# Exploring a minibinder for a class IV aminotransferase

The starting design is a 63-residue minibinder modelled against a class IV aminotransferase, possibly a single domain of it, from an unclassified Nocardioides.

Target: MVALAHARRRGADEAVFSDVAGHLCEGTSTNVFYVVGGELRTPTLASGCLPGVTRRLLLDWFGGTEVDEPLAVAAAADEVILVSTTRDVQGVHRWDDRELPAPGPVTRRAMDVWRQREPELLTTPTM

Starting binder: RSRKKLLIIMRPEPLGDKPYRYIVTPYDKSITDDQVIRAIRNMFLGRARVTKLDDGNFIAEVV

Predicted structure:
Amino acid sequence: MVALAHARRRGADEAVFSDVAGHLCEGTSTNVFYVVGGELRTPTLASGCLPGVTRRLLLDWFGGTEVDEPLAVAAAADEVILVSTTRDVQGVHRWDDRELPAPGPVTRRAMDVWRQREPELLTTPTM
Amino acid sequence: RSRKKLLIIMRPEPLGDKPYRYIVTPYDKSITDDQVIRAIRNMFLGRARVTKLDDGNFIAEVV
């Protein structure tokens, strides 16, 4: 909450957290996924990132690799995606001065899977 | 201890005489200056110069 307000007052749409090892952790209210060489990646829960429901579902439904990497690896990624209950699967169009496809091909496939599978949550009984 | 984080502000434009500058905020008061400096060096694969500001924030300049 406070971190996002700080970013917006400085003209940015999102702020990013790293852990004290310098590894990508999460956005201000989102999990972060990124694409390197066609591979979808996201920080592990050991990074301290939010254990978001949307993050878990995307990994289950679409797939991806849980890995902790220095921020610069994500900053150089081919695609970046913000994931949360309010944004679902949202592509990032710019990281610093680098323009990114939003959505790129991997992000678009993840969005398609999300749209196709999301109705299953409304029909699954809760025990 | 389990959730120590550094907030990084993503800037939309390069600053004047420095092409890649990030503001890094230690988000837990128990994080030492040395921990922040080491984290920033790891963050940018050893290619960052780190400057501490008077307000407790840091500037990472990536080459």

The binder's first strand pairs with a target strand, Leu6 and Ile8 making backbone hydrogen bonds to target Ser18 and Val16. Its helix lies against target Val20 to Gly22 and Leu71, while binder Tyr20 and Tyr22 reach target Asp97 and Asp96.

All structures and binding effects here are computed, and experiments would be needed to confirm them. Each mutant is built from and compared with the baseline, the best design so far.

## 1. R11N/A39P/N42I

What happens when one loop position and two helix positions change?

Result: The mutant ranks worse, and its placement is uncertain. Arg11 has no steady contact to lose, but Ala39 touches target Val20 and Asn42 hydrogen-bonds to the target Ala21 backbone. Proline may distort the helix, and isoleucine's side chain cannot hydrogen-bond.

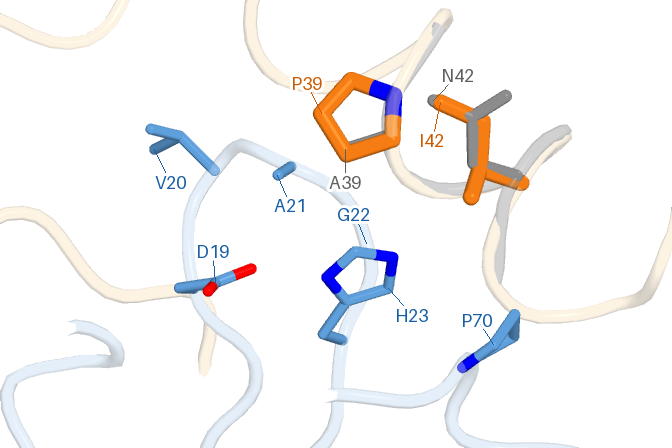
N42I and A39P near target Val20 and Ala21, with old side chains gray, new ones orange and target residues blue. Throughout, dashed lines are the polar contacts of just the one model drawn; the description keeps to bonds found in a majority of the models.

## 2. R3I/I8Y/Y27L

How does exchanging side chains in two loops and the first strand affect binding?

Result: It is predicted to weaken binding greatly, leaving no reliable pose. In the baseline, Arg3 meets target Gly48, Ile8 target Val16 and Ser18, and Tyr27 target Phe17. A bulky ring at position 8 could crowd the paired strands.

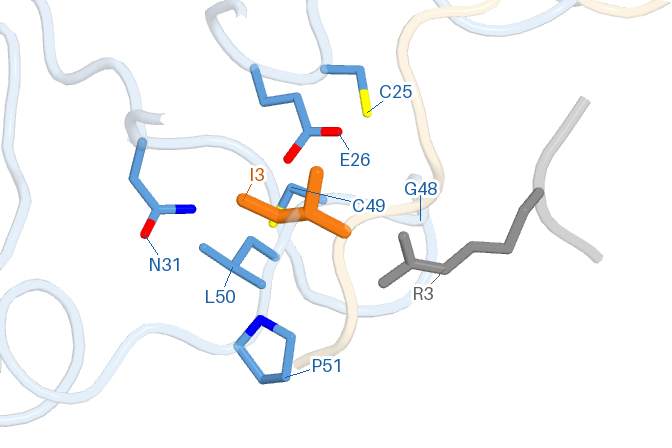
R3I near target Gly48, overlaid on the baseline pose.

## 3. S2N/I9T

What about asparagine near the N-terminus and threonine in the first strand?

Result: The pair is predicted to be helpful and becomes the baseline. Ser2 grazes target Gly48, and Asn2 also brushes Ala46 and Ser47. Ile9 skims target Ala15, whereas Thr9 rests against target Met1. Threonine keeps the branching that suits strands, but these modest contacts do not reveal which mutation matters.

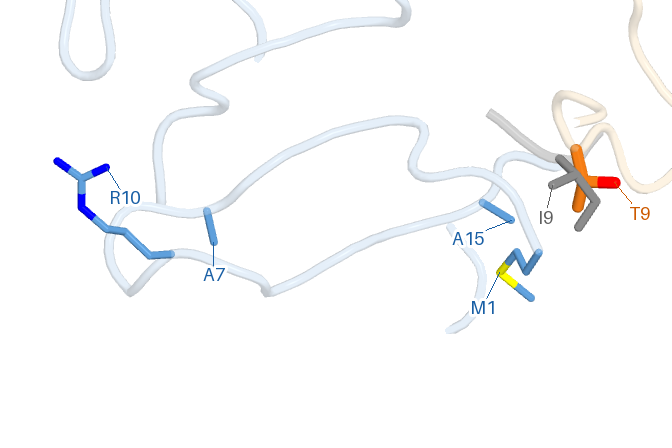
I9T with target Met1 and Ala15.

## 4. L7E/Y27F

Suppose the first strand gains an acid and a loop loses a hydroxyl?

Result: The calculation strongly disfavors this. Both positions still contact target Phe17, and Glu7 also reaches target Ala15. Glutamate probably suits this nonpolar patch less well than leucine, though the lost hydroxyl may contribute.

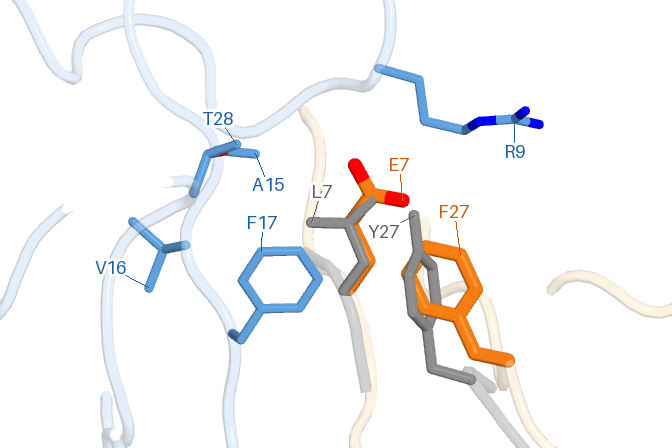
L7E and Y27F around target Ala15 and Phe17.

## 5. N2T/L6N

How do small polar residues fare at positions 2 and 6?

Result: They are predicted to be very harmful, and no clear pose emerges. Asn2 only brushes the target, while Leu6 bonds to target Ser18 through its backbone. Asparagine could keep that bond, so the effect may be indirect, through a less stable binder strand.

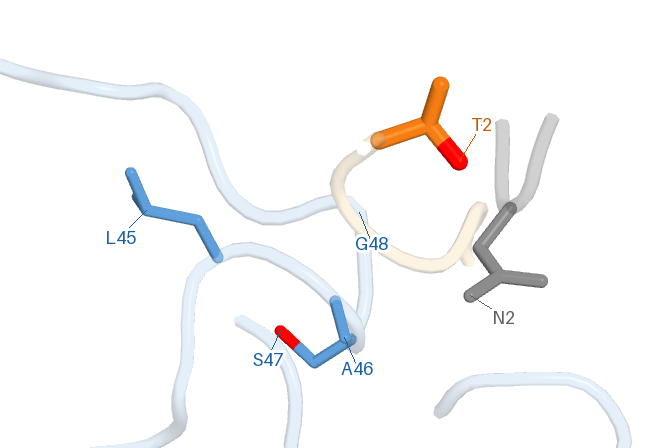
N2T beside target Ala46 to Gly48, overlaid on the baseline pose.

## 6. Y20F/M43F

What does phenylalanine do in both a loop and the helix?

Result: The mutant ranks far worse and cannot be placed reliably. Phe20 lacks the hydroxyl with which Tyr20 can hydrogen-bond to target Asp97. Met43 nestles against target Gly22 and Leu71, where a rigid ring may fit poorly.

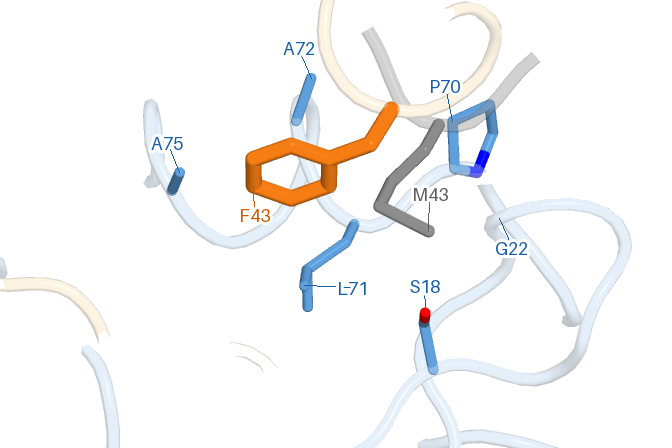
M43F near target Gly22 and Leu71.

## 7. K5A/L6E/N42T

What follows from changing two neighbors at the strand's start and one helix residue?

Result: Predicted binding weakens sharply, with no dependable pose. Alanine cannot reproduce Lys5's salt bridge to target Glu26 or its hydrogen bond to the target Gly48 backbone. Glu6 may unsettle the strand, and Thr42 may not reach target Ala21.

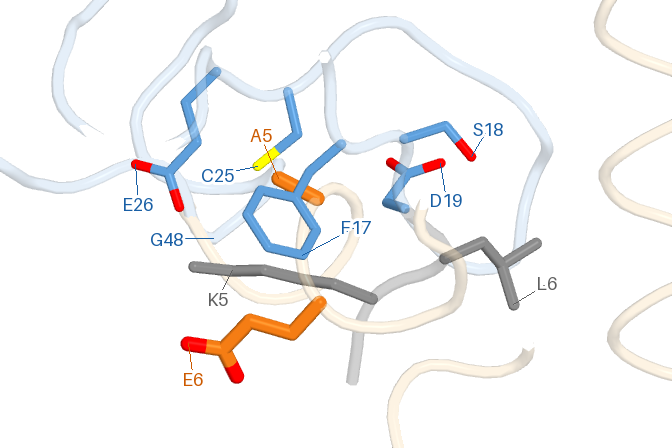
K5A and L6E near target Ser18 and Glu26, overlaid on the baseline pose.

## 8. Y20H/Y22N

How do other polar residues compare with these two tyrosines?

Result: They are strongly disfavored by the calculation. His20 keeps the hydrogen bond and packing with target Asp97, but Asn22 loses both with target Asp96. That loss is the likelier cause, and new contacts from Met10 to target Trp95 and Pro12 to target Asp96 do not compensate.

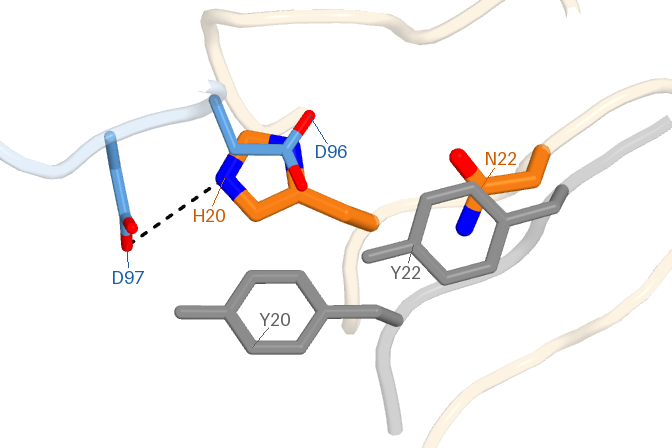
Y20H and Y22N with target Asp96 and Asp97.

## 9. Y27H/A39L/N42S

What if a loop takes histidine while one helix residue grows and another shrinks?

Result: This is predicted to be highly deleterious, and the pose is unresolved. Histidine offers target Phe17 a smaller, more polar ring. Leu39 may crowd target Val20, and Ser42 may fall short of target Ala21.

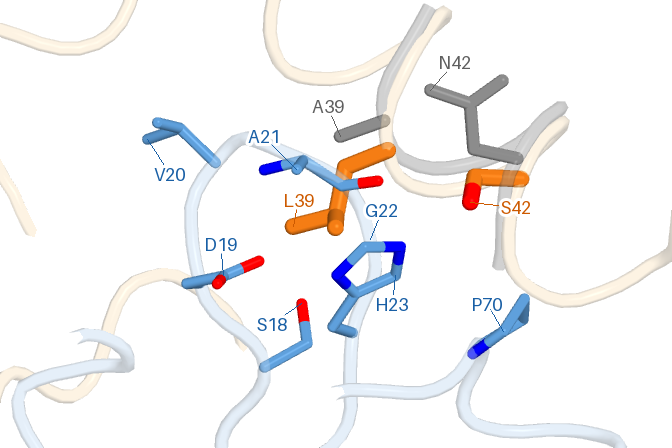
A39L and N42S near target Val20 and Ala21, overlaid on the baseline pose.

## 10. N2Y/L7A

Where does a larger residue 2 with a smaller residue 7 lead?

Result: The mutant ranks far below the baseline and finds no convincing pose. Asn2 makes only glancing contacts, whereas Leu7 lies against target Phe17. Alanine would leave much of that nonpolar surface uncovered, though Tyr2 could also interfere.

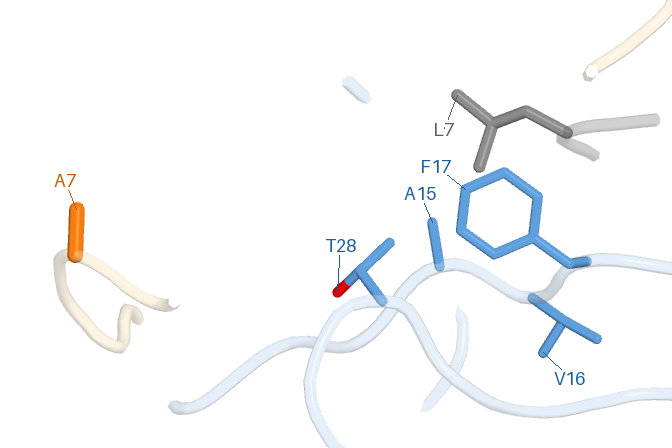
L7A near target Phe17, overlaid on the baseline pose.

## 11. M10F/M43Y

What happens when both methionines become aromatic?

Result: The swap is predicted to be very harmful, leaving placement uncertain. Baseline Met10 touches target Val2 and Asp96 and shares a backbone hydrogen bond with Val2. Met43 bonds similarly to target Ala72. Rings may be too inflexible to let these backbones approach.

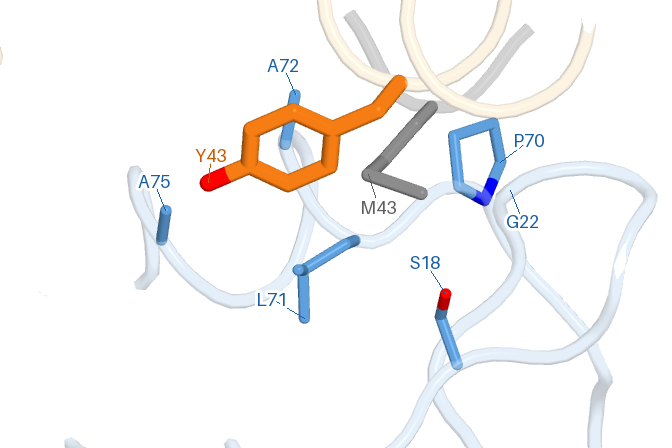
M43Y near target Leu71 and Ala72.

## 12. M10R/Y22R

How does arginine fare in the first and second strands?

Result: It is predicted to weaken binding severely, and no trustworthy pose appears. Both original residues contact target Asp96, so positive charge might seem attractive. Evidently it is not enough here, perhaps because arginine reproduces neither Met10's nonpolar fit nor Tyr22's geometry.

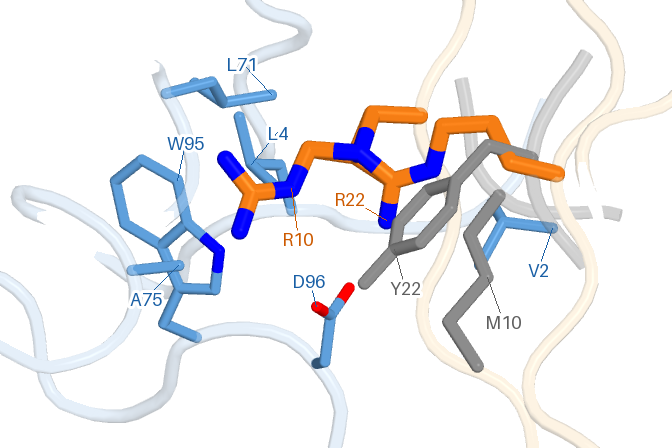
M10R and Y22R near target Val2 and Asp96, overlaid on the baseline pose.

## 13. K5M/P12L

What do methionine and leucine bring to the loops flanking the first strand?

Result: The calculation heavily disfavors them and settles on no clear pose. Methionine approaches lysine's length but cannot form a salt bridge with target Glu26. Replacing Pro12, which touches target Val2, may also loosen its loop.

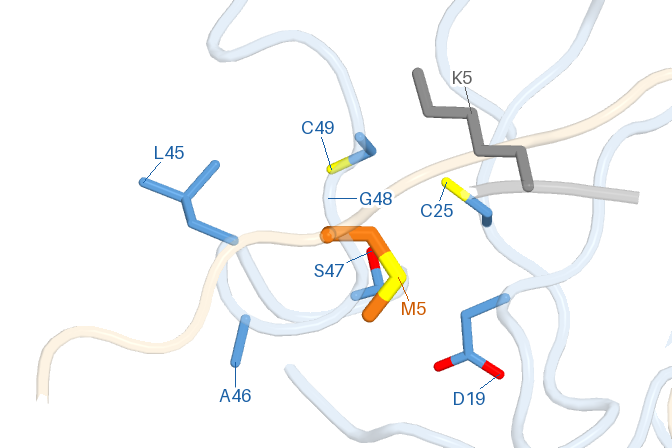
K5M near target Cys25 and Gly48, overlaid on the baseline pose.

## 14. K4R/I23L/Q35E

What comes of swapping in similar side chains in a loop, the second strand and the helix?

Result: The mutant is predicted to strengthen binding and becomes the baseline, retaining S2N/I9T. Arg4 grazes target Asp19 and Val20, as Lys4 does, but no longer Ser18. Position 35 still skims target Val20, and position 23 has no steady contact. Tyr20 gains contact with target Asp96, yet the contacts do not clearly explain the improvement.

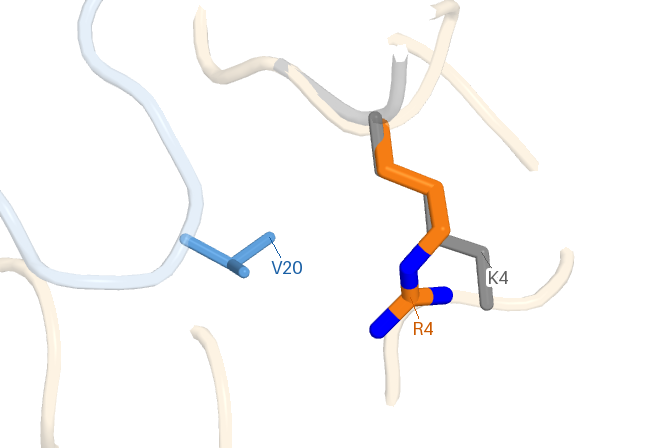
K4R beside target Val20.

## 15. R4K/L7G/T9I

What if two earlier mutations revert while position 7 becomes glycine?

Result: The mutant ranks far worse, without a reliable pose. Arg4 and Thr9 touch the target only lightly in this baseline, and their replacements occur in earlier designs that dock. Suspicion falls on glycine, which removes the side chain facing target Phe17 and favors strands poorly.

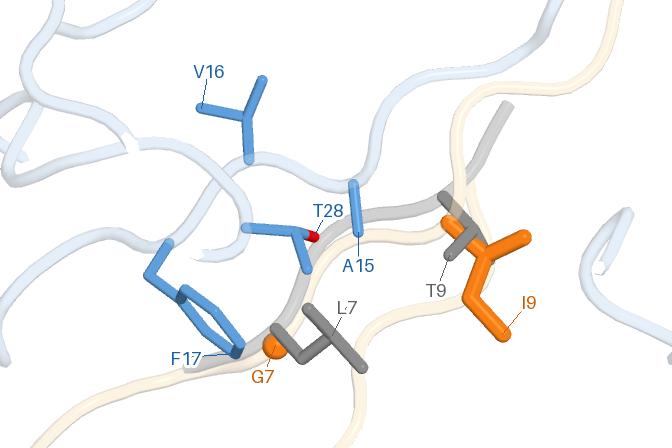
L7G and T9I near target Ala15 and Phe17.

## 16. P19E/Y27H/M43V

How do two loop mutations combine with valine in the helix?

Result: They are predicted to be strongly deleterious, and the pose is indeterminate. Pro19 has no steady target contact, and His27 again alters the ring beside target Phe17. Short, branched valine probably cannot span target Ser18, Gly22 and Leu71 as Met43 now does.

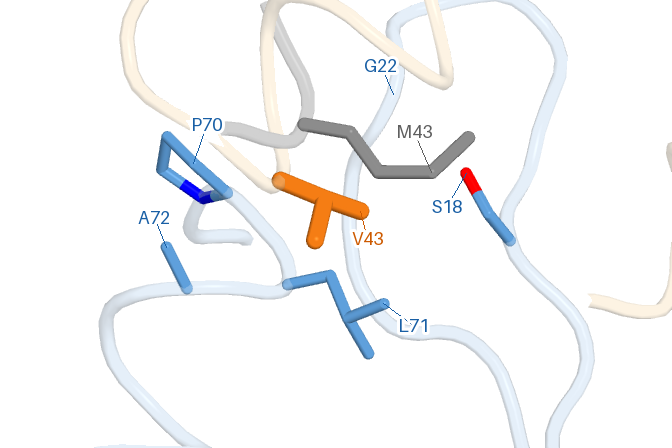
M43V near target Ser18, Gly22 and Leu71, overlaid on the baseline pose.

## 17. L7I/Y22F/A39V

What is the effect of small changes in both strands and the helix?

Result: Predicted binding is much weaker, with no dependable placement. Isoleucine shifts the branch facing target Phe17, Phe22 lacks the hydroxyl for target Asp96, and Val39 adds bulk beside target Val20. Any of these could be responsible.

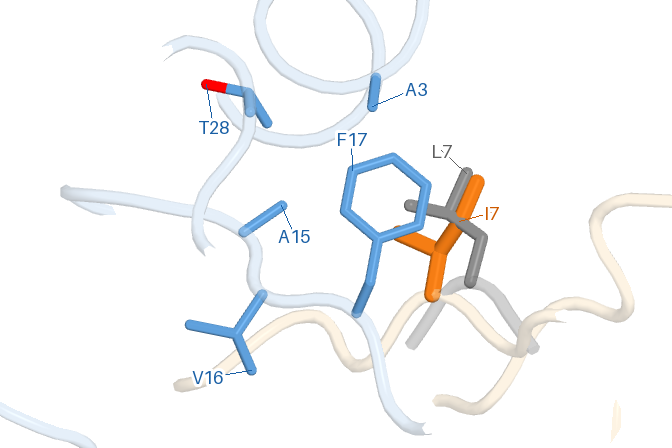
L7I near target Phe17.

## 18. I31R/M43L

What about arginine in a loop and leucine in the helix?

Result: The calculation strongly disfavors the pair and cannot place it reliably. Arginine puts charge where Ile31 meets nonpolar target Val20. Leucine stays hydrophobic but, like the other replacements for Met43, lacks its slender, unbranched shape.

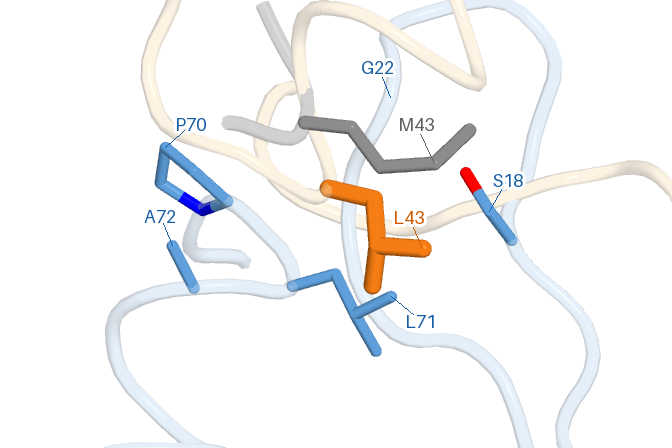
M43L near target Gly22 and Leu71, overlaid on the baseline pose.

## What the target wants

Mutant 14 is the best design, carrying S2N/K4R/I9T/I23L/Q35E. It ranks far better than the start, and its predicted interface is confident.

Final binder: RNRRKLLITMRPEPLGDKPYRYLVTPYDKSITDDEVIRAIRNMFLGRARVTKLDDGNFIAEVV

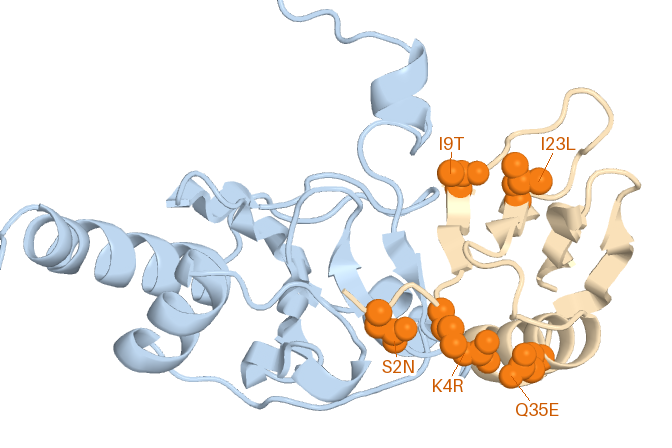
The final complex, with target pale blue, binder pale orange and side chains that differ from the start as orange spheres.

Because every mutant combines mutations, individual preferences remain inferences. The predictions favor keeping the strand pairing from Leu6 and Ile8 to target Ser18 and Val16, with nonpolar Leu7 and aromatic Tyr27 against target Phe17. They favor positive Lys5 opposite target Glu26, and hydrogen-bonding rings at positions 20 and 22 for target Asp97 and Asp96, with flexible Met10 alongside.

In and around the helix, they favor hydrophobic Ile31 and small Ala39 against target Val20, Asn42 bonding to target Ala21, and unbranched Met43 beside target Gly22 and Leu71. Phe44 and Leu45, never varied, extend the nonpolar contact across target Pro70 to Ala72.

The predicted gains come from modest changes at the interface's margins. The calculations argue against shrinking or charging position 7, enlarging position 39, putting rings or branches at position 43, and removing the polar groups that meet the target's acids.